Side-chain edits in a minibinder designed against AsCystatin

A leucine at the end of a helix marks the chosen site on AsCystatin, a cystatin from the snake Austrelaps superbus. A loop follows this leucine, and a strand runs nearby. A 64-residue minibinder was edited against this surface. All structures and outcomes here came from computation, and no affinity was measured.

Target sequence: IPGGLSPRSVTDPDVQEAAEFAVQEYNALSANAYYYKQLRIVEAQSQVVTGAKYYLTMELMKTKCAKTTGKPKVYKEIQNCELPPKAQQEKLTCRFQVWSCPWLQKIELTKMSCN

Starting binder: NEALEELARKLLKKYGLKPSDVYFSVRIDPRGLALVRVKTKDKREFMFAFKPDGTLVEMEFDFR

Computed backbone of the complex, before any changes:
Amino acid sequence: IPGGLSPRSVTDPDVQEAAEFAVQEYNALSANAYYYKQLRIVEAQSQVVTGAKYYLTMELMKTKCAKTTGKPKVYKEIQNCELPPKAQQEKLTCRFQVWSCPWLQKIELTKMSCN
Amino acid sequence: NEALEELARKLLKKYGLKPSDVYFSVRIDPRGLALVRVKTKDKREFMFAFKPDGTLVEMEFDFR
């Protein structure tokens, strides 16, 4: 079984890729009418498993972009969404667990909680 | 309700499940969240917690 959790730089490319996936998957699963975009990655850890498991603490913010019945927005499009006026802004702090196994061509959001 | 239907469709498609292969249950927990559990015939279990406005606040996939 893999070793313990290893701290990761939030600027590492594989951490950023996991965070982008988490934001896209969160928006796909959430039933809120609006997209939530990433404000920042607060903390990142990884664990060696078959592939890698990323543990991400992230701040998200509800945007002015409403979800439509067409093609869902990808990460870059979500990040371009405007924020509401400051009086309406609330941060959502979320912990995501993302499993990535590139040689199996798999990436999955396996667990999350937000408060 | 529309949020539950959309979730069900995504899970069925994502995991190749037929409607006859899943059981959905919903309850309101003490926090006021809608807890949605999806159990499959092969005993996989998925849990989701939604605020009344549809915001997802908890999720876990348990592959047994």
């Amino acid at each position: 079984i893999p070793g313990g959790l290893s701290p990761r730089s939030v600027t590492d490319p594989d951490v950023q890729e996991a965070a982008e996936f988490a934001v896209q998957e969160y928006n796909a699963l959430s039933a809120n009418a609006y997209y939530y975009k990433q404000l920042r990655i607060v903390e990142a850890q990884s664990q060696v498993v078959t592939g890698a498991k990323y543990y991400l603490t992230m701040e998200l913010m509800k945007t002015k972009c409403a979800k439509t019945t067409g093609k869902p927005k990808v990460y870059k499009e979500i990040q371009n969404c405007e924020l509401p006026p400051k009086a309406q802004q609330e941060k959502l702090t979320c912990r995501f667990q993302v499993w990535s196994c590139p040689w199996l061509q798999k990436i999955e959001l396996t667990k999350m909680s937000c408060n | 309700n529309e949020a539950l239907e959309e979730l069900a469709r995504k899970l069925l498609k994502k995991y190749g499940l037929k409607p006859s292969d899943v059981y959905f249950s919903v309850r309101i927990d003490p926090r006021g969240l809608a807890l949605v559990r999806v159990k499959t015939k092969d005993k996989r279990e998925f849990m989701f917690a939604f605020k009344p406005d549809g915001t997802l606040v908890e999720m876990e996939f348990d592959f047994r």

In the starting model, binder strand 4 paired with the target strand through backbone hydrogen bonds from V57, M59 and F61 to target C114, M112 and T110. In the preceding binder loop, G54 bonded to target A31 and N32, T55 bonded to N32, and L56 nestled among target Y26, L29, S30 and M112. From binder helix 1, K10 engaged target A28 and K14 formed a salt bridge with target E25. Each trial was compared with the parent sequence, meaning the best design up to that point.

Trial 1 made E5I in binder helix 1 and came out slightly ahead in the prediction. Neither side chain touched the target steadily, and binder E58 lost its contact with target S113, so the contacts did not explain the gain. The edit was carried forward.

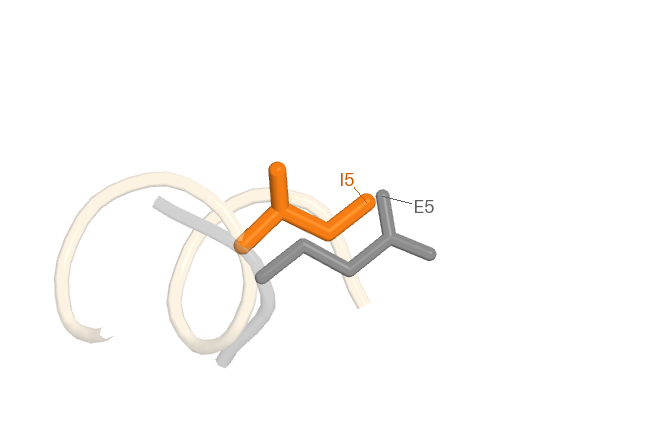
E5I, with the old side chain gray and the new one orange; target residues, blue in close-ups, are too distant to be drawn here. Only one of the repeated predictions is pictured each time, with dashes for its possible hydrogen bonds; the text follows the consensus of the predictions, so the two can differ.

In trial 2, M59L in strand 4 left predicted binding about the same. Like methionine, leucine lay against target L109, T110, K111 and M112 and kept the backbone bond to M112, suggesting that either aliphatic side chain could cover this patch. The parent sequence retained M59.

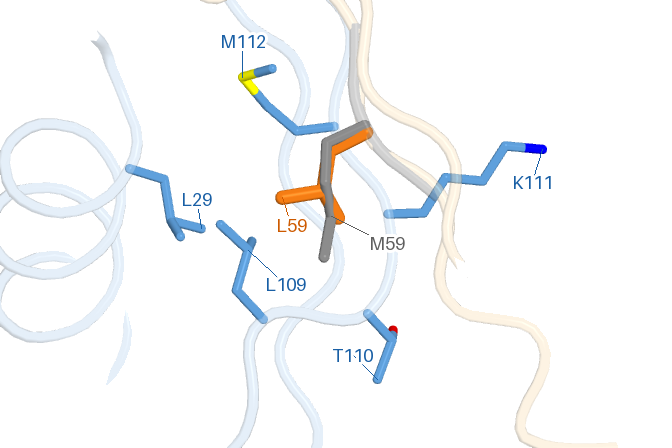
M59L with target L29, L109, T110, K111 and M112.

Trial 3 introduced E60H at the next position, with no appreciable change by the score, and the edit was dropped. Histidine rested against target K111 as glutamate had, so a negative charge beside that lysine appeared dispensable.

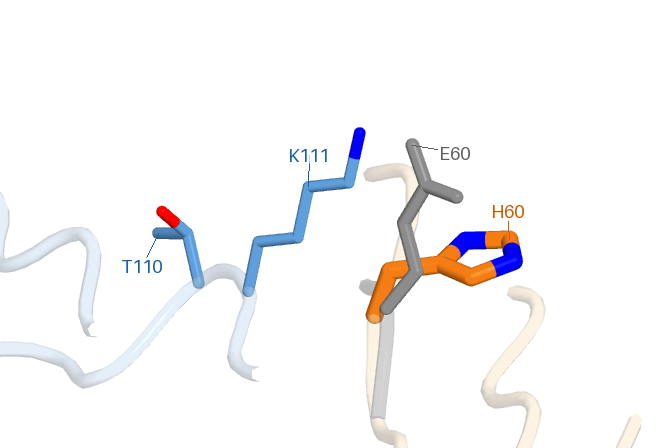
E60H beside target T110 and K111.

Trial 4 combined K14H in helix 1 with V38A in strand 2 and was predicted to improve binding. The lysine's salt bridge to target E25 gave way to a histidine hydrogen bond, and the ring lay against both E25 and L29. Binder Y15 also reached L29, while K10 no longer leaned on target A28. Position 38 had no steady target contact in either form. A ring offering both polar and nonpolar contact was a plausible source of the gain, but neither edit was tested alone. Both entered the parent sequence.

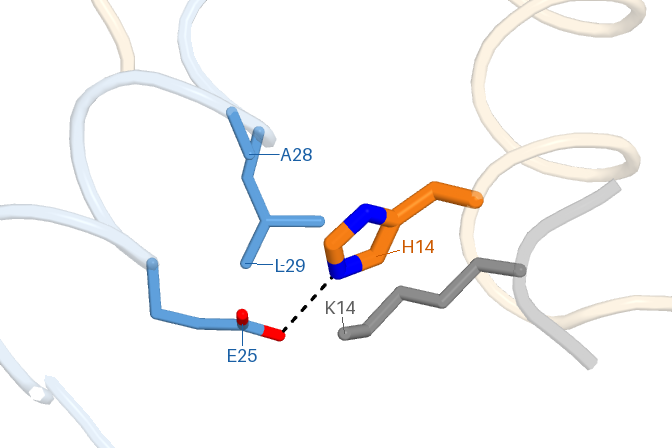
K14H with target E25, A28 and L29, the old binder superimposed on the new pose.

Trial 5, pairing H14R with Y15F in helix 1, was computed to be strongly unfavorable. Arginine restored a salt bridge to target E25 and touched A28 and L29, and phenylalanine kept the tyrosine's contact with L29. However, the binder shifted, separating its F48 from target L29 and its F50 and G54 from target A31. The longer arginine may have displaced the binder, although the missing tyrosine hydroxyl could also have mattered. Neither edit was kept.

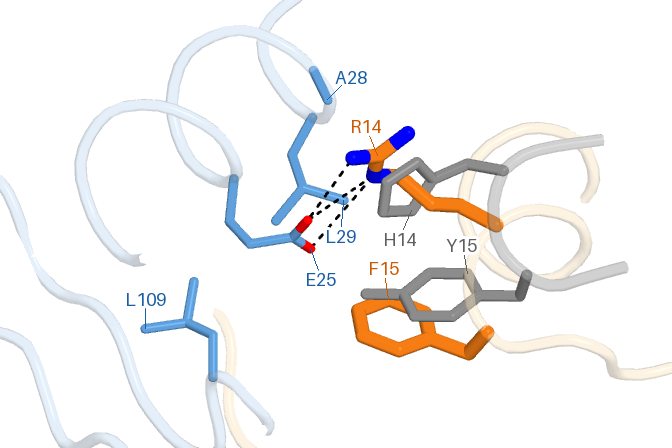
H14R and Y15F with target E25, A28, L29 and L109.

In trial 6, the loop edit T55Q was expected to reduce affinity sharply. Threonine had hydrogen-bonded to target N32, whereas glutamine only grazed Y26, N32 and Y36. Binder H14 and F48 also lost contact with target L29, and F50 with A31, though binder Y15 gained hydrogen bonds. Glutamine probably held its polar group too far from the backbone to replace threonine where the two loops met. T55 stayed.

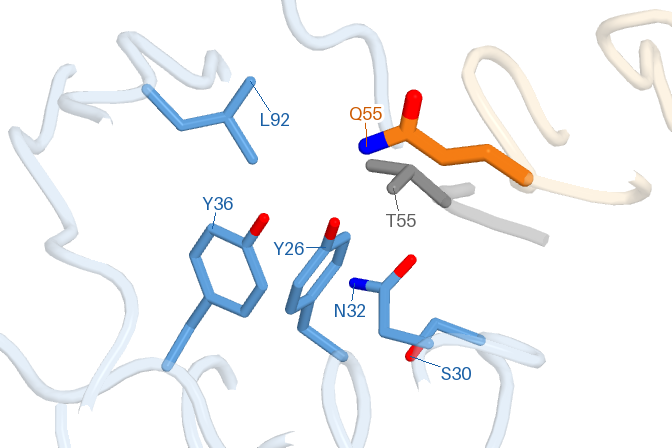
T55Q among target Y26, S30, N32, Y36 and L92.

Trial 7 placed F61I in strand 4, and the result was superior by the score. The backbone bond to target T110 persisted, but the side-chain contact moved from T110 to E108, and binder M59 also ceased to touch T110. The β-branched isoleucine, which generally favors strands, may have suited this end of the pairing better than an aromatic ring. It joined the parent sequence.

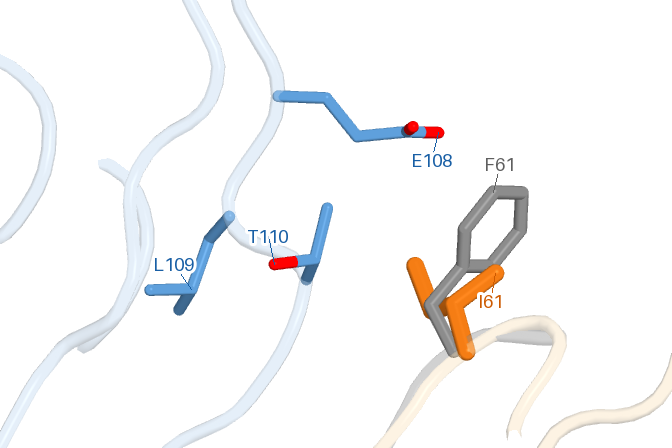
F61I alongside target E108, L109 and T110.

Trial 8, R27V in strand 1, was neutral in the prediction and was not adopted. Consistent with this, neither residue made steady contact with the target.

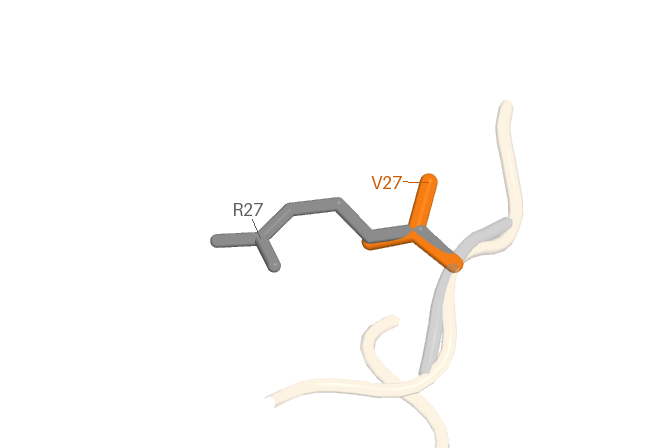
R27V, with no target residue near enough to be drawn.

In trial 9, F48Y in strand 3 made little difference to computed binding. Both rings met target L29, and the added hydroxyl found no partner on the target. The parent sequence kept F48.

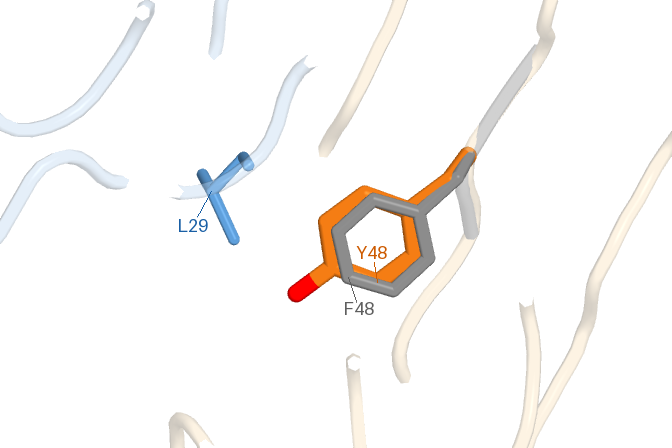
F48Y next to target L29.

Trial 10 made F50W in the same strand and finished about level in the prediction. Tryptophan exchanged the phenylalanine's contact with target A31 for a hydrogen bond to the L29 backbone, and binder G54 gained a bond to target S30. The gains and the loss may have offset each other, and the edit was set aside.

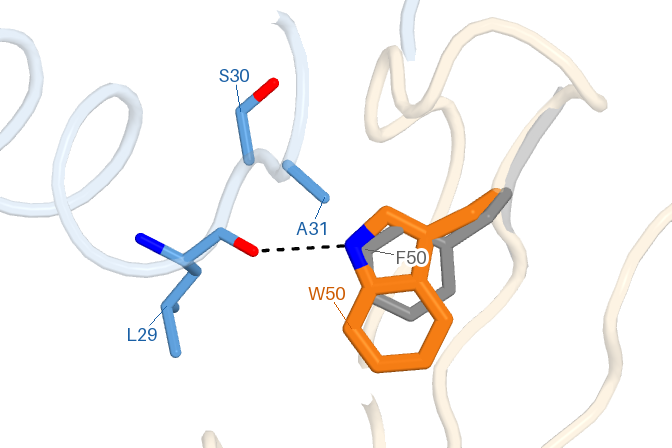
F50W with target L29, S30 and A31.

Trial 11 returned to strand 4 with M59Y, which was predicted to impair binding severely. Tyrosine preserved the backbone bond and the contacts with target L109 and M112, but left K111 and reached L29. Binder H14 and F48 lost their hold on L29, and F50 on A31, while helix 1 made other contacts. Since leucine had been tolerated here, the likely problem was a bulky, rigid ring crowding its neighbors. The edit was discarded.

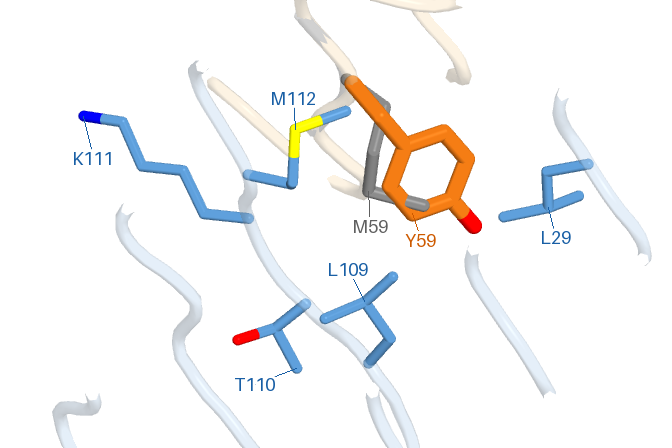
M59Y with target L29, L109, T110, K111 and M112.

In trial 12, E60Q left expected affinity essentially unchanged and was not carried forward. Glutamine lay against target K111 just as glutamate and histidine had, again suggesting that charge mattered little at this strand position.

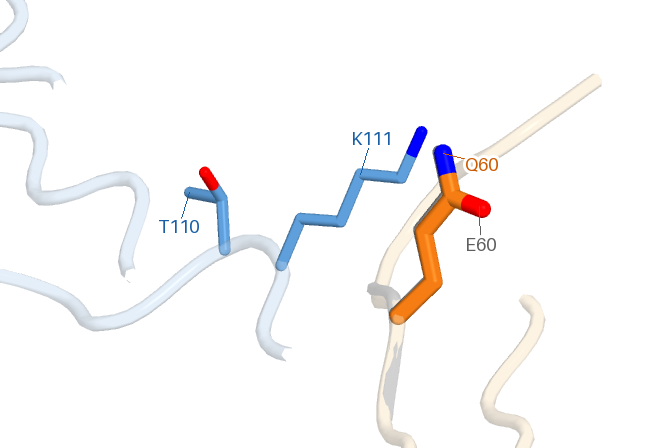
E60Q beside target T110 and K111.

Trial 13 introduced G54T in the binder loop and came out far behind in the prediction. Glycine had formed backbone hydrogen bonds with target A31 and N32, but threonine made no lasting contact. Binder Y15 and F48 also parted from target L29, and F50 from A31. Glycine can adopt backbone angles that are difficult for a branched residue, and the loop may have depended on them. G54 was retained.

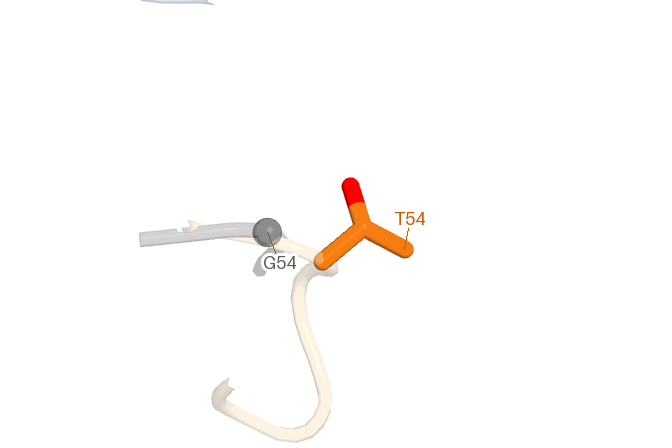
G54T, with the old binder superimposed on the new pose and no target residue within drawing distance.

Trial 14 joined Y15A in helix 1 to E58M in strand 4, and the pair was markedly inferior by the score. Alanine gave up the tyrosine's contact with target L29, and binder H14 no longer rested against E25. Glutamate had lain against target S113, whereas methionine only brushed M112 and S113. Uncovering L29 may have been costly, but the effects of the two edits could not be separated. Neither was kept.

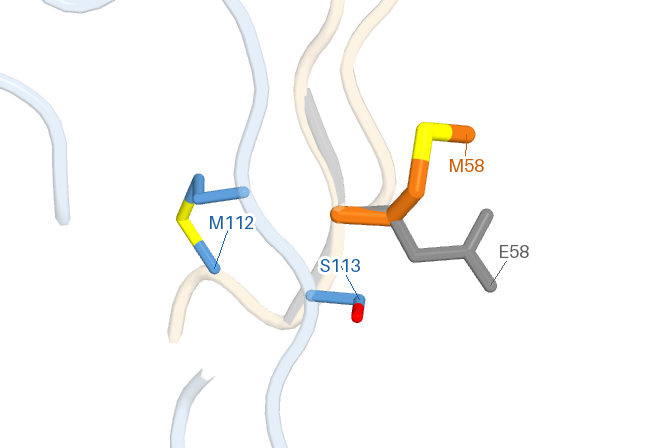
E58M near target M112 and S113.

The best design overall was that of trial 7, which carried E5I, K14H, V38A and F61I and was predicted to bind far better than the starting design. Its interface was modelled with confidence and included a salt bridge between binder R44 and target E108.

Final binder: NEALIELARKLLKHYGLKPSDVYFSVRIDPRGLALVRAKTKDKREFMFAFKPDGTLVEMEIDFR

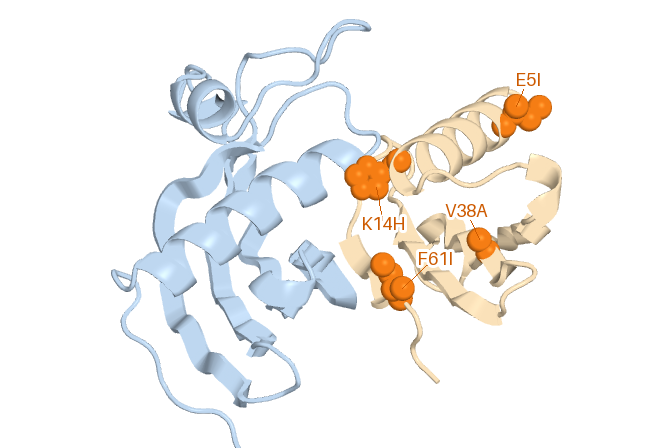
The final complex, with the target pale blue, the binder pale orange and the side chains that differ from the start as orange spheres.

Taken together, the predictions favored a binder that paired with the target strand from T110 to C114, bonded to the loop at A31 and N32, and surrounded L29 with nonpolar surface. Binder H14, Y15, F48 and L56 supplied that surface, with H14 also bonding to target E25, although positions 14 and 15 were only tested in paired edits. In the binder loop, the predictions preferred glycine at 54 and the short, hydrogen-bonding threonine at 55. Along strand 4 they favored methionine or leucine at 59 and isoleucine over phenylalanine at 61. Position 60 accepted several polar residues, and positions 48 and 50 each accepted another aromatic ring. The changes to avoid, by these computations, were a branched residue at 54, a longer side chain at 55, a bulky ring at 59, and the pairs H14R with Y15F and Y15A with E58M. Each of these disturbed existing contacts around target L29.